Engineer: Which surface does this 71-residue minibinder cover on the Mogibacterium UPF0102 protein FYJ65_07235?

Target: MIGSKKLGDIGEQMAERVYAEDGFQILETNFRCRSGEIDIIAEKDFCFHFVEVKTRRGDDFGYPAEAVNETKLRRMQAAARYYMHMNRLENVRVQFDVVEIEVNQISNCI

Starting binder: MKEVTIQPFEVKVKTSDGKIRTYYFLEVTIDGNIETVFSKDPIKEFIKFLYKIYKKYKSKKVLKYIKKLLK

Predicted complex (target, then binder):
Amino acid sequence: MIGSKKLGDIGEQMAERVYAEDGFQILETNFRCRSGEIDIIAEKDFCFHFVEVKTRRGDDFGYPAEAVNETKLRRMQAAARYYMHMNRLENVRVQFDVVEIEVNQISNCI
Amino acid sequence: MKEVTIQPFEVKVKTSDGKIRTYYFLEVTIDGNIETVFSKDPIKEFIKFLYKIYKKYKSKKVLKYIKKLLK
């Protein structure tokens, strides 16, 4: 069984690769400030994506990965505002993304 | 006595646009050292990756796994 820390590490690595594959520039990973945190900050075509990565094992009890934690969303939005202020980002497009990742162990027989 | 694990994973990624993509992830742990690779087309990339690991650590388990994938 894969542990929750390793599961999260896999999820973040995969999300970063997916965004890079789609042509995004990864600006920050695990961005934290007093107001909150953001898993990935990425940019493409002057659009800034603030990304939440939700990772689960495929055999979990169906706990919805898309379940909204309003406190976490508010903290993510606060962190995004802080990032934009500190980097003097004005008149740019912004988008908040949720990336859902399901990790399944493959049988390692033999 | 070295501990060696070789563990493949299937990883499904759903982005905000609703698209679902499937990737394969291979993790090799040798005495606490962790090496990883992901691929959409796993067999060739896994073999290439494992060969680099074999050259670095000379693990017989890694070589055996490579031979299994080549069959």

Analyst: It covers an exposed strand and the neighbouring helix. The binder's first strand pairs with target residues E100 to I106, while its sheet lies across target I10, M14 and V18. All structures and binding effects here are computed predictions, not laboratory measurements.

Engineer: What does S16P/R21Q do to the starting binder?

Analyst: It is predicted to be neutral. Proline stays against target D97 but drops the hydrogen bond to target V98, and glutamine loses the salt bridges to target E21 and D22. Those links appear dispensable. The start remains the running best, which only an improvement replaces.

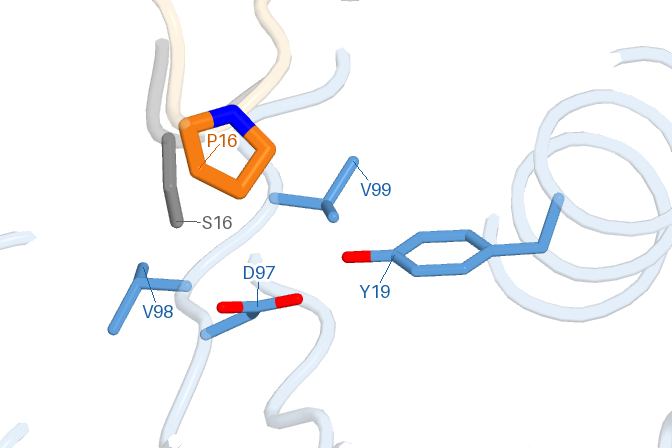
S16P near target D97 and V98, with the old side chain gray, the new one orange and target residues blue. Throughout, dashed lines are the polar contacts of just the one model drawn; only those that persist from model to model count as bonds in the text.

Engineer: And K14R/F38Y?

Analyst: Predicted affinity holds steady. Arginine adds a salt bridge to target E100, and tyrosine covers target M14 and R17 as phenylalanine does. Binder Y24, meanwhile, loses contact with target I106.

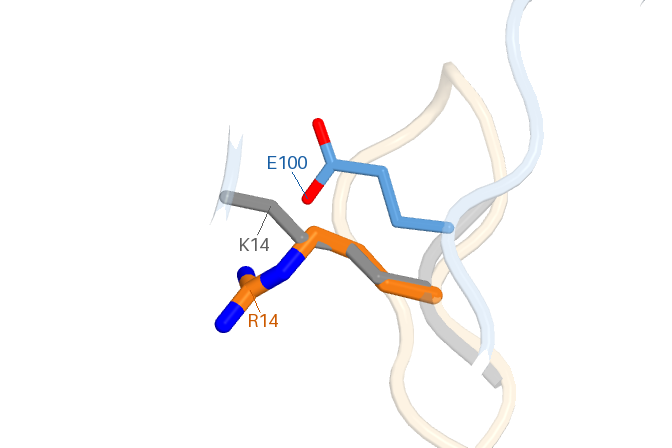
K14R beside target E100.

Engineer: How does F9Q/F38L fare?

Analyst: Predicted affinity falls. On the first strand, glutamine loses phenylalanine's contact with target I10. On the third, leucine still reaches target M14 and R17. Removing both rings may reduce hydrophobic burial, but their separate effects are unknown.

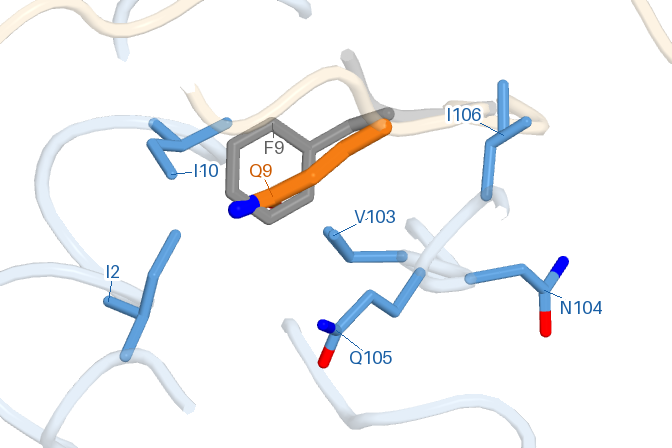
F9Q among target I2, I10, V103 and Q105.

Engineer: What about Q7E/S16P?

Analyst: The model finds binding about equally likely. Glutamate trades a hydrogen bond to the backbone of target I106 for a salt bridge to target K6, and the loop proline again gives up the bond to target V98.

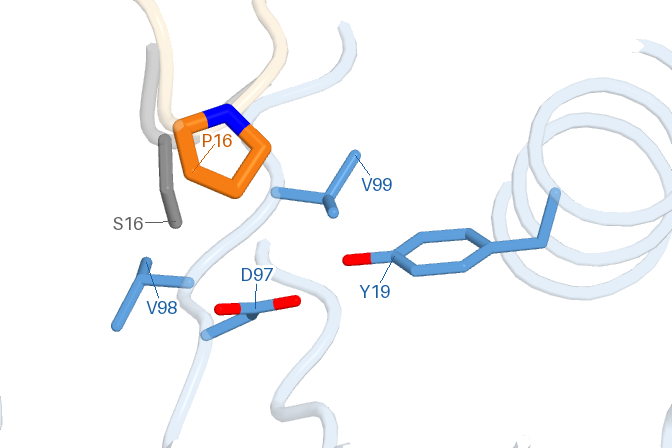
S16P with target Y19, D97, V98 and V99.

Engineer: The next round is S16Q/K68I.

Analyst: That pair is predicted to be neutral. Glutamine preserves serine's contacts with target D97 and V98. Isoleucine, in the binder's second helix, cannot make lysine's hydrogen bond to the backbone of target C109 and only grazes that tail.

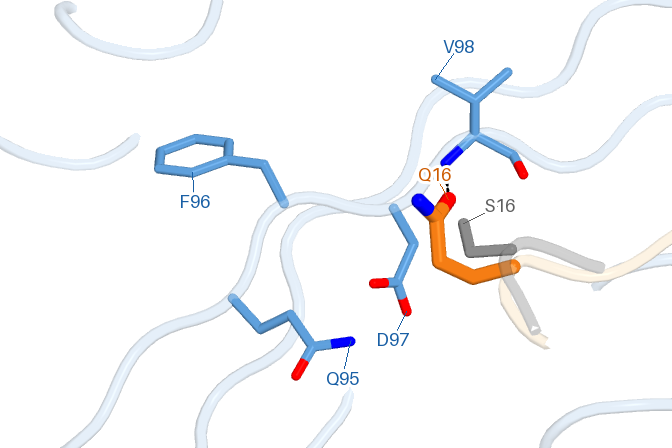
S16Q beside target Q95 through V98.

Engineer: What happens with E10L/S16T?

Analyst: Predicted affinity is essentially unchanged. Leucine keeps the backbone pairing with target N104 and the contact with target I106, neither of which requires an acid. Threonine, which has a hydroxyl like serine, keeps the bond to target V98.

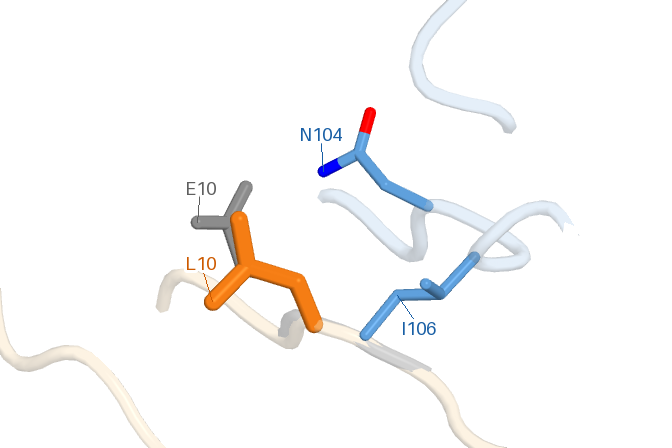
E10L next to target N104 and I106.

Engineer: And Y23Q/F38K?

Analyst: These changes are predicted to destabilize the complex. The second-strand tyrosine rests on target M14, V18 and E21 and hydrogen-bonds to that glutamate, whereas glutamine hardly reaches them. Lysine keeps target M14 but loses target R17, a like charge. Polar replacements probably cover this helix face poorly.

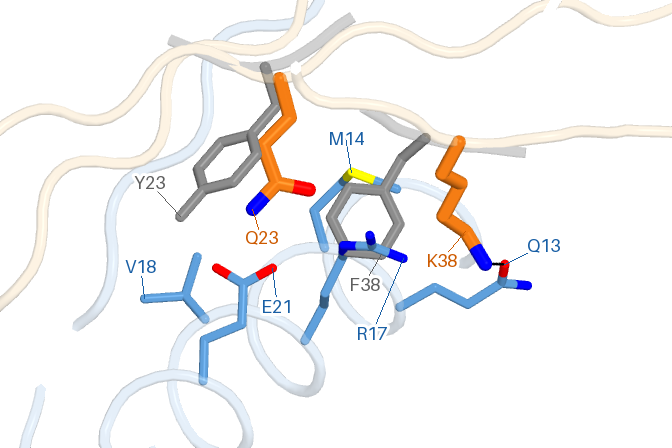
Y23Q/F38K facing target M14, R17, V18 and E21.

Engineer: What comes of I6S/S16R?

Analyst: It is less likely to bind, by the model. Binder position 6 exchanges its backbone hydrogen bond to target N108 for contact with target I110, and binder Q7 loses its bond to target I106. Arginine drops the bond to target V98. Both ends of the paired strand may be loosening.

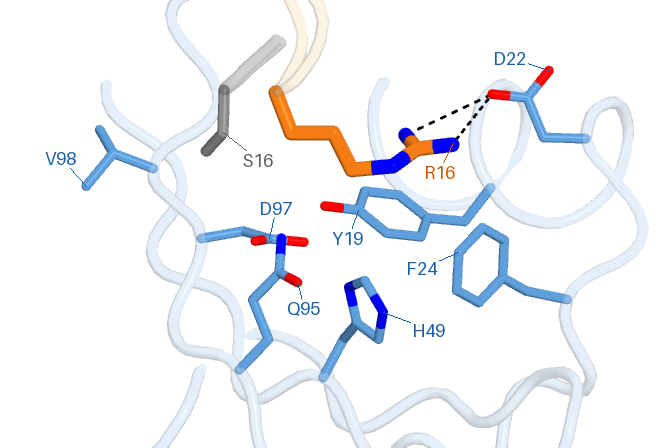
S16R among target Y19, D22, D97 and V98.

Engineer: How about V13L/E27K?

Analyst: The pair is predicted to be deleterious. Leucine adds target V99 to valine's contacts, but lysine loses the salt bridge to target K6, and binder Q7, F9 and E10 also shed contacts. Charge repulsion or crowding by the larger leucine could be responsible.

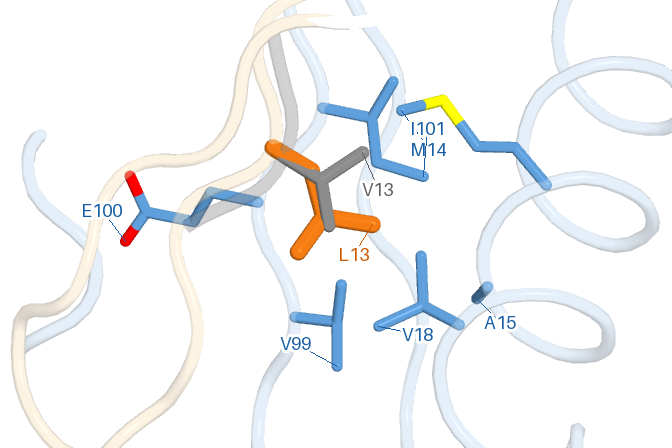
V13L among target M14, V18, V99 and I101.

Engineer: What does F9I/V11H give?

Analyst: Predicted affinity falls sharply. In the running best, binder F9 meets target I2, I10, V103 and Q105, and binder V11 meets target M14. The variant cannot be placed reliably, so no new contacts explain the drop. A polar histidine in hydrophobic surroundings is one possible cause.

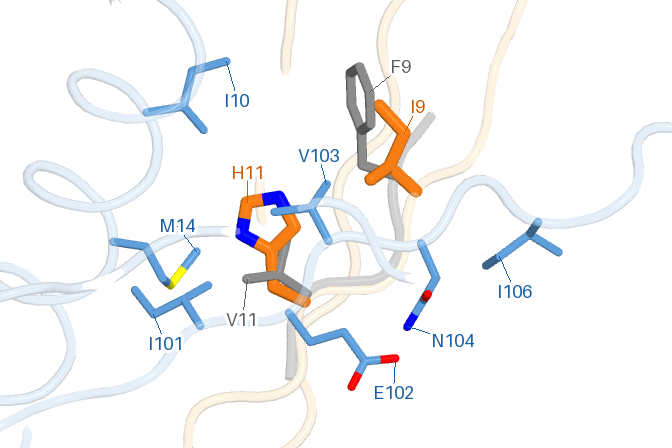
F9I/V11H with target I10, M14 and V103.

Engineer: And Y23M/K68R?

Analyst: The predicted effect is neutral. Methionine loses the hydrogen bond to target E21 but lies against target M14 and R17, suggesting that nonpolar coverage matters more than the hydroxyl. Arginine shifts the tail hydrogen bond from target C109 to I110, and binder Y65 gains one to target N108.

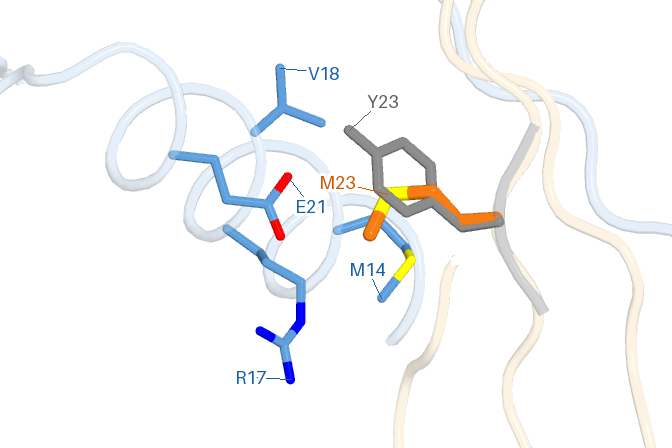
Y23M facing target M14, R17, V18 and E21.

Engineer: Where does P8A/K14A land?

Analyst: Level with the running best in predicted affinity. The alanines retain backbone pairing with target I106 and E100, and binder A8 also pairs with target S107. Main-chain bonds need no particular side chain, which may explain the tolerance.

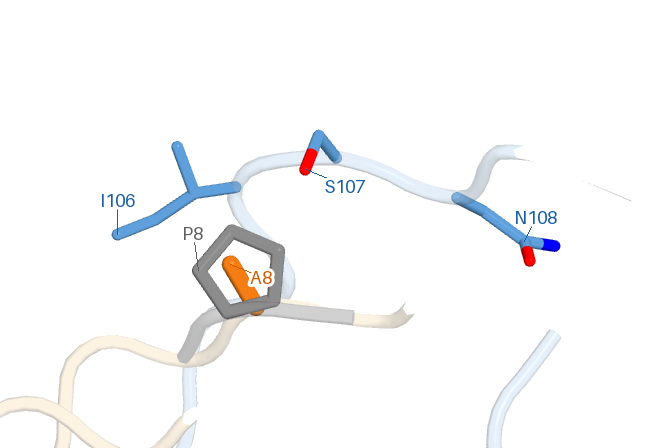
P8A alongside target I106, S107 and N108.

Engineer: What about R21K/Y23G?

Analyst: Binding becomes less likely, by the model. Lysine keeps the salt bridge to target D22 but not to target E21. Glycine has no side chain and only brushes target M14, plausibly leaving the helix uncovered where tyrosine sat.

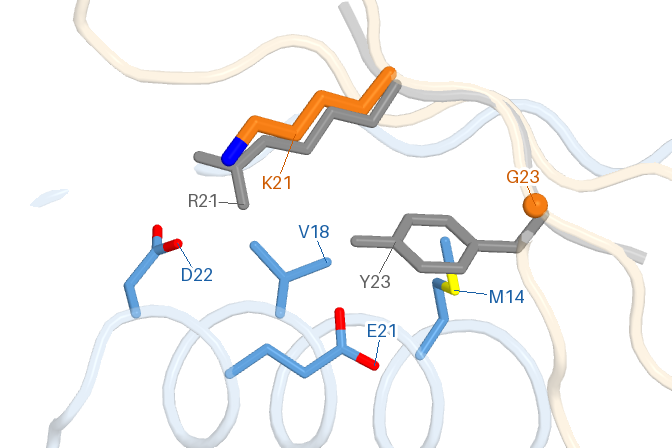
R21K/Y23G opposite target M14, V18, E21 and D22.

Engineer: The next round is F9Y/Y23W.

Analyst: Predicted affinity rises, and this becomes the running best. Binder Y9 gives up target I10 and gains target N104. Tryptophan lies on target M14 and R17 without the hydrogen bond to target E21, and binder F38 now also reaches target Q13. Larger aromatics may fit the surface better, though neither change is isolated.

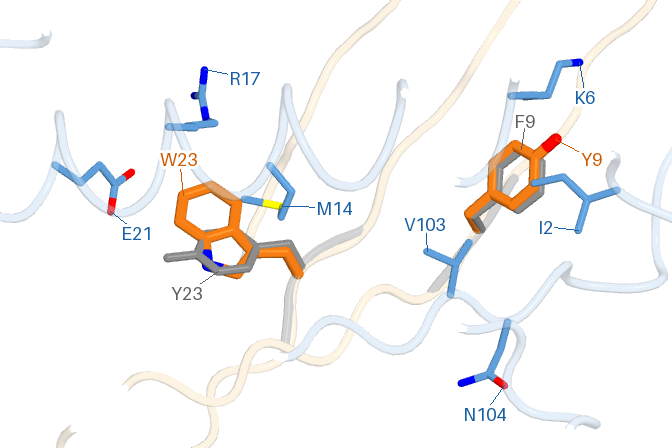
F9Y/Y23W with target I2, M14, R17, V103 and N104.

Engineer: On that design, what does E27M/F38L do?

Analyst: It is predicted to destabilize the complex. Methionine touches target I2 in place of the salt bridge to target K6, and leucine keeps target M14 and R17 but loses target Q13. Either the missing charge or the missing ring could matter.

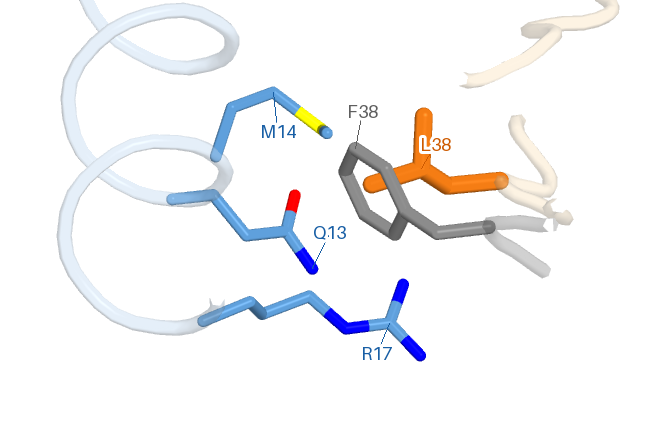
F38L against target Q13, M14 and R17.

Engineer: And P8S/F25H?

Analyst: Predicted affinity hardly moves. Serine keeps the backbone pairing with target I106 and adds a hydrogen bond there, while binder Q7 loses its own. Histidine's ring rests on target I10 as phenylalanine's does.

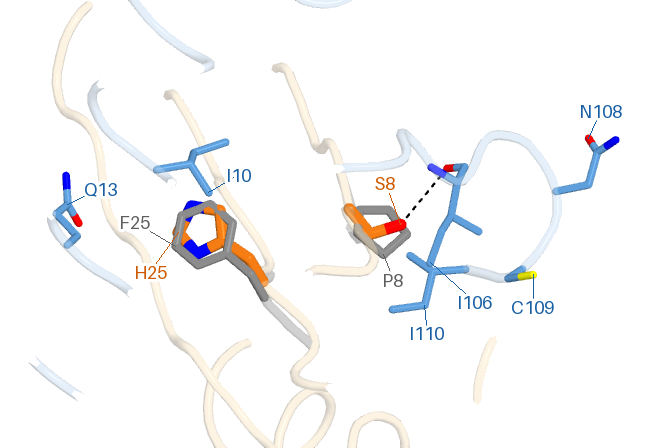
P8S/F25H near target I10, I106 and I110.

Engineer: How does I6L/K68Q fare?

Analyst: It is predicted to be neutral. Binder I6 has no lasting contact in the running best, while leucine makes a backbone hydrogen bond to target N108. Glutamine largely withdraws from lysine's contact with target I110. These peripheral exchanges seem to count for little.

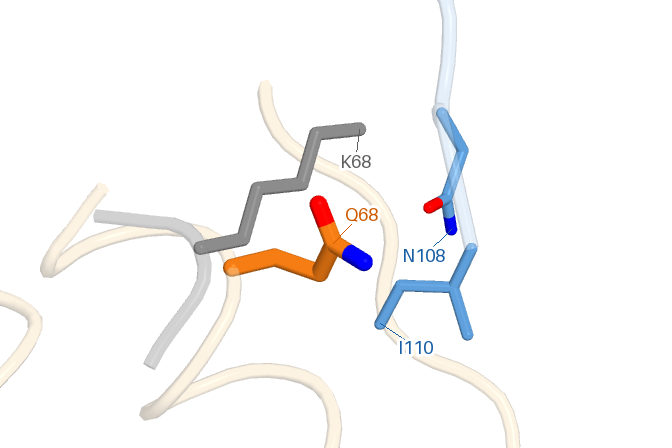
K68Q near target N108 and I110.

Engineer: What happens with E10R/K14R?

Analyst: The complex is predicted to be about as stable. Both arginines preserve backbone pairing, with target N104 and E100 respectively, although glutamate's extra hydrogen bond to target N104 disappears. Even a charge reversal appears tolerable here.

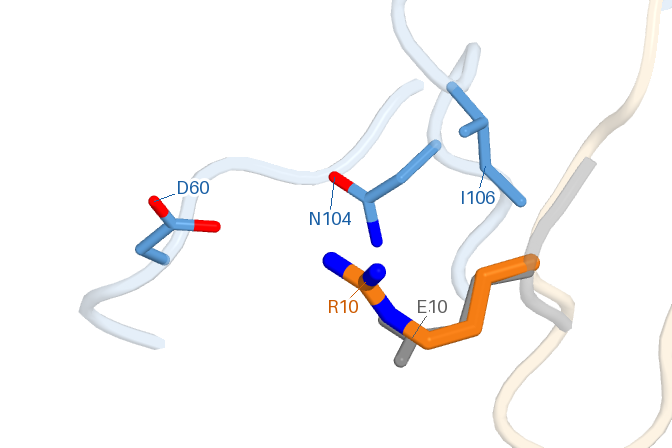
E10R with target D60, N104 and I106.

Engineer: What about V11L/S16P?

Analyst: It is predicted to be beneficial and becomes the running best. Valine touches only target M14, whereas leucine spans target I10, M14 and V103, linking helix and strand. Proline keeps target D97 and loses the bond to target V98. Earlier pairs containing S16P are neutral in the model, so fuller packing by leucine is a plausible explanation, but V11L never appears alone.

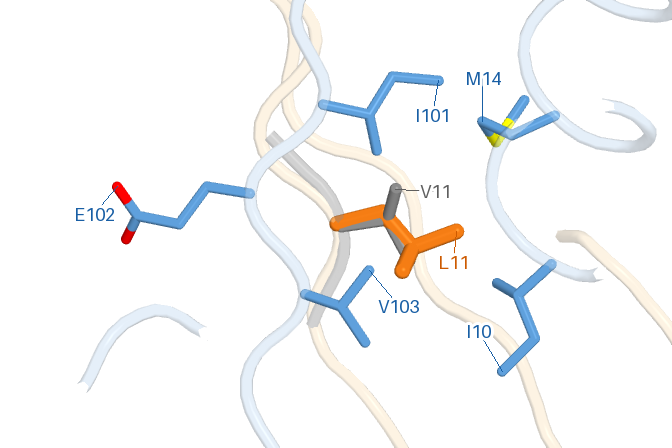
V11L among target I10, M14 and V103.

Engineer: Which design is best overall?

Analyst: The one carrying F9Y/V11L/S16P/Y23W. By the model it is far more likely to bind than the start, and its interface is predicted with confidence.

Final binder: MKEVTIQPYELKVKTPDGKIRTWYFLEVTIDGNIETVFSKDPIKEFIKFLYKIYKKYKSKKVLKYIKKLLK

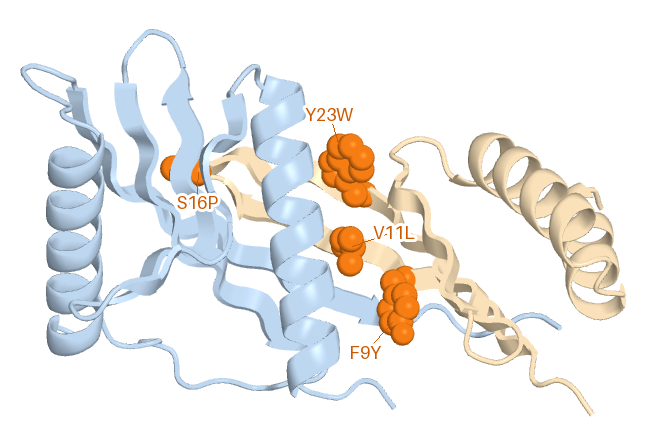
The final complex, with the target pale blue, the binder pale orange and the side chains of F9Y/V11L/S16P/Y23W as orange spheres.

Engineer: So what does this target want from a binder?

Analyst: The predictions favor a strand paired with target E100 to I106 through binder positions 8, 10, 12 and 14. The backbone seems to do most of that work, since positions 8, 10 and 14 accept quite different side chains.

Between them, the favored binder residues are an aromatic at 9, leucine at 11 to fill the space between helix and strand, and valine at 13. Over target M14, the predictions favor a large, mostly nonpolar side chain at binder 23 and an aromatic ring at binder 38. They also favor keeping binder E27 opposite target K6, whereas the salt bridges from binder 21 and the hydrogen bonds from binder 16 and 68 look optional.

Because the changes come in pairs, the cautions are inferences. In the binder, avoid histidine at 11, glycine or glutamine at 23, losing the rings at 9 and 38, and removing the acid at 27.